# Changing a minibinder against a Flavobacterium RelE/ParE toxin

The target is a type II toxin-antitoxin system RelE/ParE family toxin from Flavobacterium.

Target sequence: MRRIVFSGRSKFQLEQLLEYLEIRFSLSTRDKFIANFYKIIETIRLNPDTFPLSSRNKTRRCVISKQTTLYYKYNTQEVRLLSLFDTRQNPNKIKKDIK

Starting binder sequence: MSKQERVLKRQVRHLKKDPKAAKGIKILFKLLTAEELKQLIDEAQRMAKKASPEDREILERLLVMLGRAYKKAQAEEEAAAQ

Predicted starting complex, target first:
């Protein structure tokens, strides 16, 4: 069975997102996200081909919600979580407003 | 205050407010490595020695959850290393 490995980036992004959800919304919202995230991770562990390849070599893209996307890759031994992108943490909105 | 102490104080607060918080806490612990879990176990034991009776009871509940997650993480990491 493949082990799940967080990159430093993905671990940090998950921690930031969980804190954001708790503060901005509620503990219940954070816990619902965590429960869903865990189910998705287990789905990927069992069948890492479930989600489509992205433009990067061997990287797969899992859209968790309208706001949140998980990027991962895998080999025979592990599923490596590369990044967890959330549009609410996206600086591009601020850059657009400055122009 | 250590990162571990801050994390544990948050979980104690959540369990005081709502016993159903235990579900989310168990899932959070499943996402941690054996090393991260050991650090939380060590800190929870230190906190329990100084805690009020109420907080000590909650910390002991957290230690049960942490211990179960730790055993599982150890087994998975050992299997992956083979």
């Amino acid at each position: 069975m493949r082990r799940i490995v967080f990159s430093g980036r993905s671990k940090f992004q998950l921690e930031q997102l969980l804190e954001y959800l708790e503060i901005r919304f509620s503990l219940s919202t954070r816990d619902k996200f965590i429960a869903n995230f865990y189910k998705i991770i287990e789905t990927i562990r069992l069948n890492p081909d479930t989600f489509p390849l992205s433009s990067r070599n061997k990287t797969r893209r899992c859209v968790i919600s309208k706001q949140t996307t998980l990027y991962y890759k895998y080999n025979t031994q592990e599923v490596r979580l590369l990044s967890l992108f959330d549009t609410r943490q996206n600086p591009n909105k601020i850059k657009k407003d400055i122009k | 205050m250590s990162k571990q102490e801050r994390v544990l104080k948050r979980q104690v607060r959540h369990l005081k407010k709502d016993p159903k918080a235990a579900k989310g806490i168990k899932i959070l612990f499943k996402l941690l490595t054996a090393e991260e879990l050991k650090q939380l176990i060590d800190e929870a034991q230190r906190m329990a020695k100084k805690a009020s009776p109420e907080d000590r009871e909650i910390l002991e509940r957290l230690l049960v959850m942490l211990g179960r997650a730790y055993k599982k993480a150890q087994a998975e990491e050992e299997a992956a290393a083979q």

Every structure and outcome here is computed by prediction, and none is measured in an assay.

## I27Q

Does I27Q disrupt the binder's predicted association with the target? Yes, association is disrupted in the model, so the starting design remains the template, the best design so far. In binder helix 2, I27 rests against target I34, A35 and Y38. The glutamine instead meets target F12, in a different pose. A polar amide probably suits the original hydrophobic patch poorly.

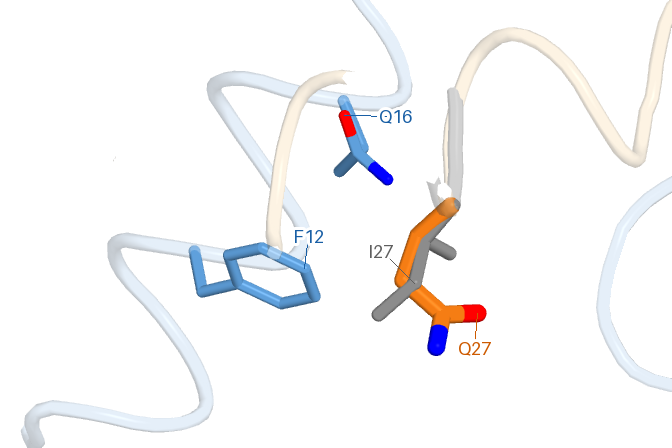
I27Q with target F12 and Q16, the old binder laid onto the new pose, showing the old side chain in gray, the new in orange and target residues in blue. Throughout, dashed lines are the polar contacts of just the one model drawn; the description keeps to bonds found in a majority of the models.

## G24A and E60K

What happens to predicted binding if we go with G24A and E60K? It improves greatly, and this candidate becomes the template. In helix 2, glycine only grazes target D31, whereas alanine sits against target D31 and I34. Its methyl group may fill a small gap while steadying the helix. Position 60, in helix 4, has no lasting target contact before or after. The contacts point toward alanine, but the two changes arrive together, so neither can claim the gain.

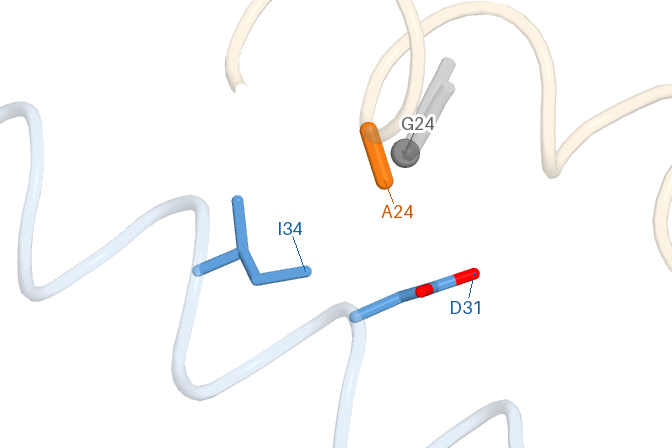
G24A with target D31 and I34.

## L31F

Can you tell me whether the L31F candidate loses or gains predicted affinity relative to the template? It gains affinity in the model, and F31 is carried forward. Both side chains reach from helix 2 to target F6, F37 and Y38. With the partners unchanged, a plausible explanation is that the larger ring fits this aromatic cluster somewhat more snugly.

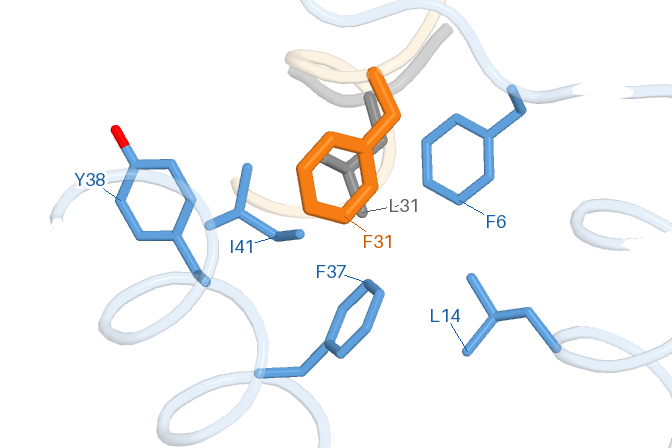
L31F with target F6, L14, F37, Y38 and I41.

## A24N and F31I

Do A24N and F31I disrupt the modelled association? Yes, severely, and the template stays. Binder A24 had nestled against target D31 and I34, and binder F31 against the aromatic cluster, but this candidate cannot be placed reliably, so its contacts are unknown. Asparagine may be too large and polar for its spot, and beta-branched isoleucine may fit poorly among the rings. Either or both could be responsible.

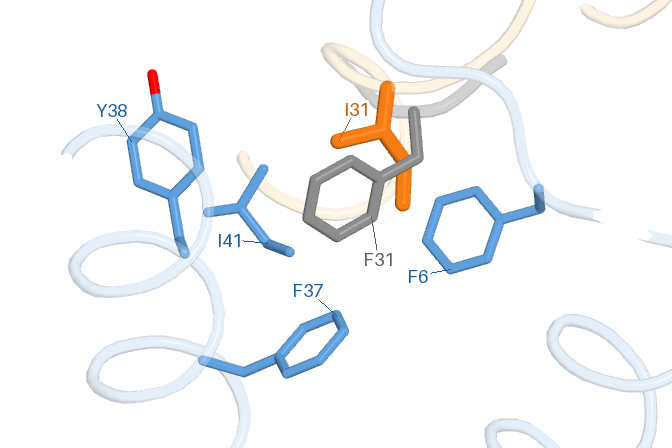
F31I with target F6, F37, Y38 and I41, the variant laid onto the earlier design's pose.

## A24M

Where does predicted binding go with A24M? It gets much weaker, so we keep alanine. Methionine still lies against target D31 and I34, but binder H14 loses its packing with target R30, and binder I27 with target A35. A new hydrogen bond from binder K30 to target Y38 does not compensate. The long side chain probably wedges the surfaces apart where only a small one fits.

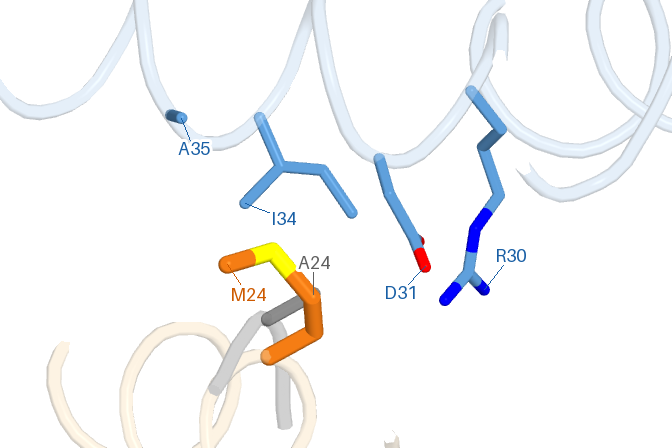
A24M with target R30, D31, I34 and A35.

## A21S

Is predicted affinity lost or gained with A21S? It is gained, and S21 joins the template. In helix 2, alanine only brushes target L27 and D31, while serine donates a hydrogen bond to that aspartate. A small hydroxyl seems well matched to the carboxylate, even though binder D18 now also lies near that negative charge.

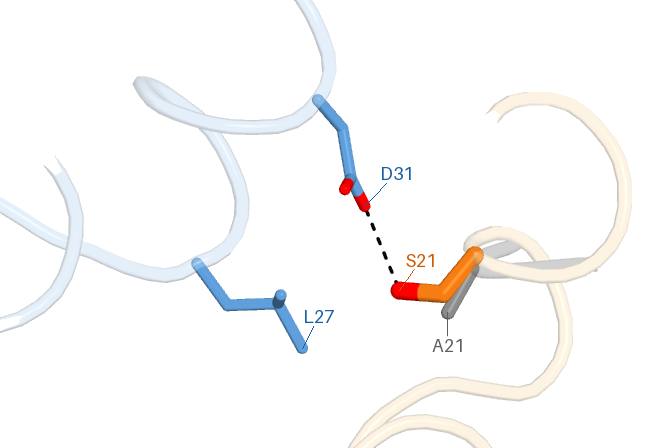
A21S with target L27 and D31.

## R13M

Does R13M disrupt the predicted association? No, it is essentially unaffected, and the template keeps arginine. In helix 1, R13 forms a salt bridge with target E22, which methionine hardly reaches. The bridge appears dispensable, though binder R10 also stops sitting near the like-charged target R30, which could offset a loss.

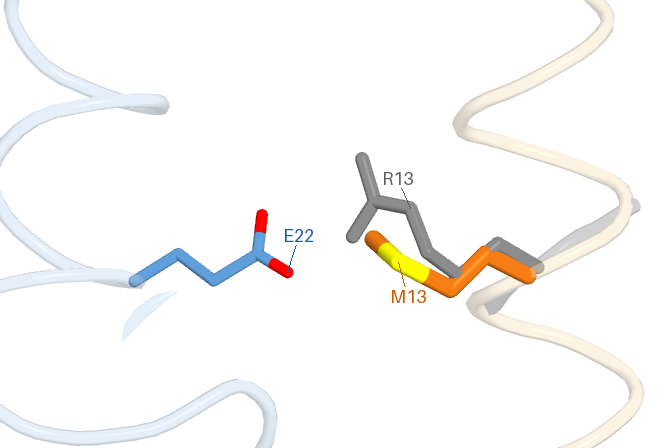
R13M with target E22.

## I27Q

What happens to modelled binding if we make I27Q in the current template? It gets much weaker, and isoleucine stays. The packing against target I34, A35 and Y38 disappears, and the binder adopts another pose, with glutamine just skimming target Q89. The same change has now displaced the binder in two backgrounds, suggesting that this hydrophobic contact anchors helix 2.

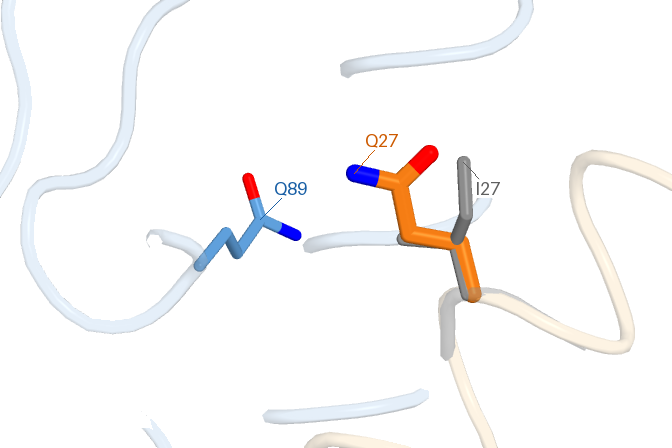
I27Q with target Q89, the old binder laid onto the new pose.

## D18Y

Would you say the D18Y candidate loses or gains predicted affinity? It loses affinity in the model and is set aside. In the loop between helices 1 and 2, the aspartate lies near the like-charged target D31, whereas tyrosine leans on target L27. That sounds favorable, but binder K17 loses its hold on target L27 and binder H14 on target R30, although binder K30 gains a hydrogen bond to target Y38. The bulky ring may crowd out its neighbors.

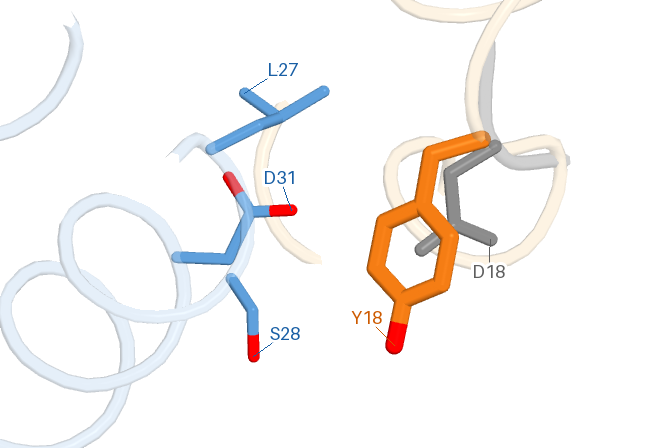
D18Y with target L27, S28 and D31.

## H14R

Is the predicted association disrupted by H14R? Yes, badly, so histidine stays. From helix 1, H14 hydrogen-bonds to target E22 and tucks against target E22, L27 and R30. Arginine makes a salt bridge with E22 and still touches L27 and R30, but brings its positive charge close to that of R30. Repulsion and extra length plausibly outweigh the bridge, and the hydrogen bond from binder K30 to target Y38 again appears without rescuing the candidate.

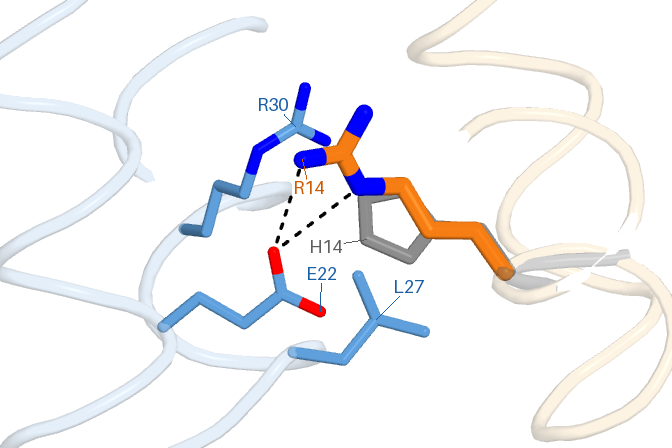
H14R with target E22, L27 and R30.

## K26R and F31L

What becomes of predicted binding with K26R and F31L? It is roughly unchanged, and neither change is kept. Position 26, in helix 2, has no persistent target contact with either residue. Leucine meets target F6, F37 and Y38 just as phenylalanine does, while binder K3 gains a salt bridge with target E15. Phenylalanine's earlier advantage may depend on the background or be masked by other differences here.

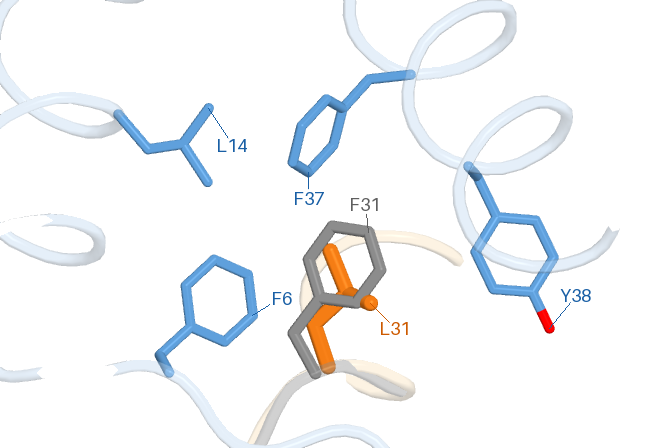
F31L with target F6, L14, F37 and Y38.

## K17L

Relative to the template, does K17L lose or gain predicted affinity? Neither, so lysine stays. Both residues rest on target L27 from the end of helix 1. Lysine's hydrocarbon stem probably already supplies the nonpolar contact that leucine offers.

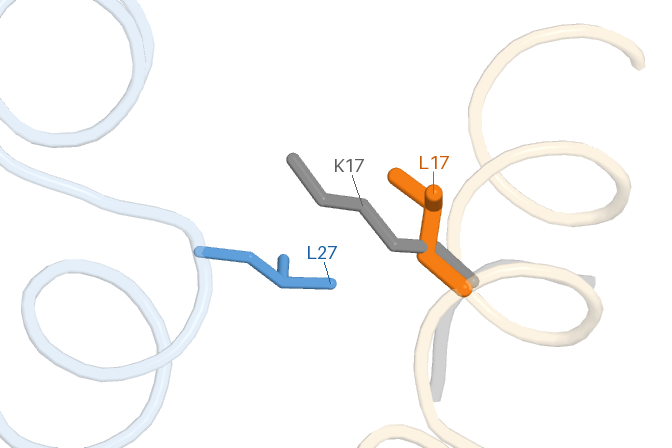
K17L with target L27.

## S21A and E36L

Do S21A and E36L disrupt association in the model? Yes, strongly, and the template stands. Alanine gives up the hydrogen bond to target D31. In helix 3, leucine gives up the salt bridge to target K11 and only grazes target E15. The pose shifts: binder R10 replaces binder R13 in pairing with target E22, and binder H14 moves its hydrogen bond from target E22 to D31. Given the earlier gain from A21S, losing serine probably contributes, but leucine's share is not isolated.

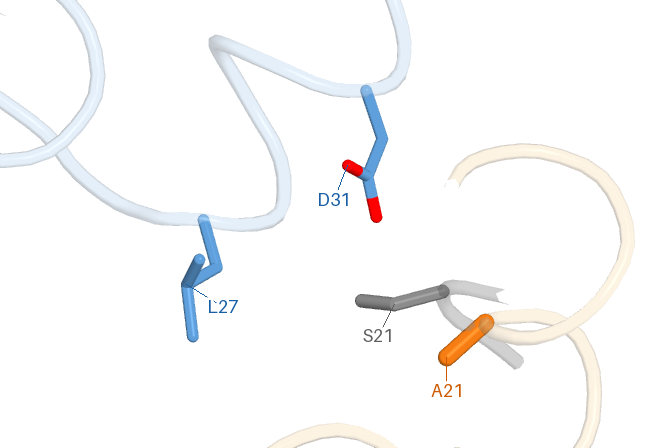
S21A with target L27 and D31.

## E36Q

What happens to computed binding if we go with E36Q? Nothing really, and glutamate remains. The salt bridge to target K11 fades to a faint touch, while binder F31 picks up contact with target I4. The charge seems unnecessary when a polar residue of similar shape takes its place.

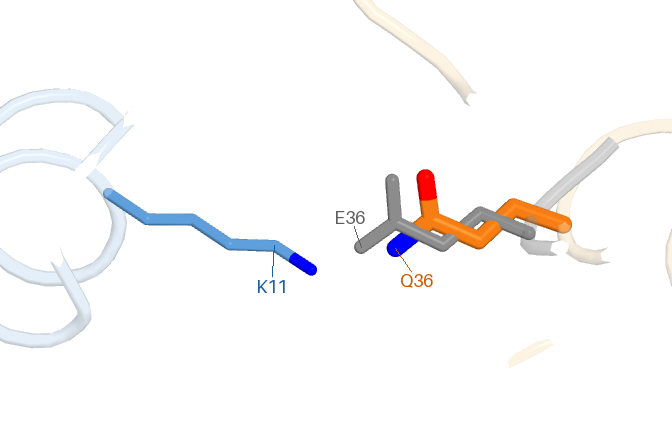
E36Q with target K11.

## R10V

Can you tell whether R10V loses or gains predicted affinity? It does neither, so the template is unchanged. In helix 1, R10 sits near the positive target R30, while valine makes no regular target contact. Binder D18 also stops lying close to target D31. Relieving these like-charge pairs brings no evident benefit, so they probably cost little.

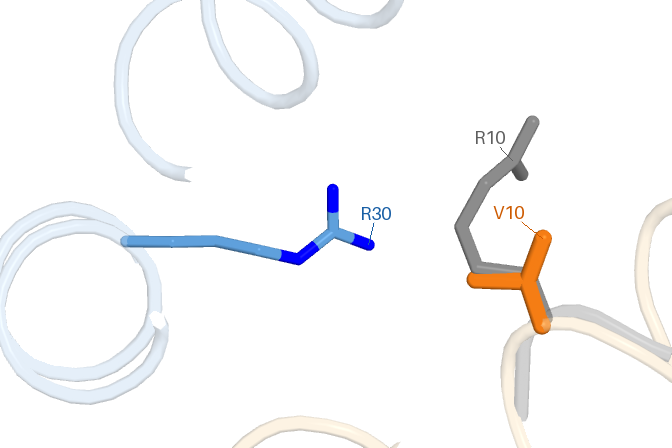
R10V with target R30.

## D18E

Does D18E disrupt the predicted association? No, it is about the same, and aspartate stays. The longer glutamate no longer sits close to target D31 and lightly touches target L27. Unlike tyrosine, it leaves the neighboring contacts intact, perhaps because it is slimmer and more flexible.

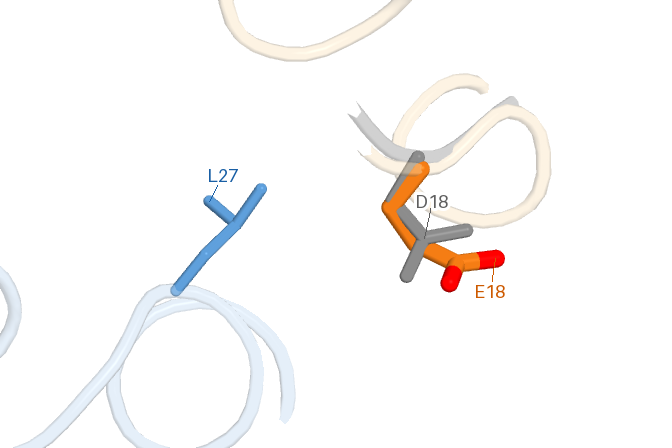
D18E with target L27.

## What this target wants

The best design overall carries A21S, G24A, L31F and E60K. It is predicted to bind far better than the starting design, with a confidently modelled interface.

Final binder sequence: MSKQERVLKRQVRHLKKDPKSAKAIKILFKFLTAEELKQLIDEAQRMAKKASPEDREILKRLLVMLGRAYKKAQAEEEAAAQ

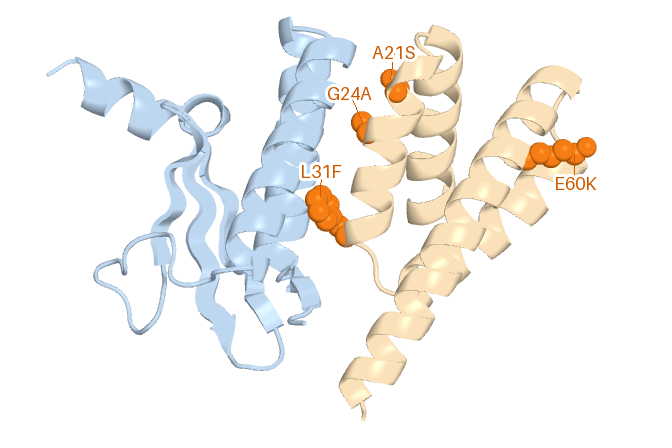
The whole final complex, with the target in pale blue, the binder in pale orange and the side chains that differ from the start as orange spheres.

The predictions favor an interface carried by binder helix 2. They favor hydrophobic isoleucine at binder position 27 against target I34, A35 and Y38, and phenylalanine at 31 against target F6, F37 and Y38, with leucine a workable alternative. Binder L28 and K30 also pack along this surface but were never varied. Position 24 appears to need a small residue such as alanine, and position 21 benefits from serine's hydrogen bond to target D31. In helix 1, histidine is favored at 14, between target E22 and R30.

Binder positions 10, 13, 17 and 36 each tolerate losing their charge in the single changes tried, with no predicted gain. The predictions argue against glutamine at 27, bulk at 24 or 18, and arginine at 14. Around this target's hydrophobic and aromatic patch, a close fit appears to matter more than an added salt bridge.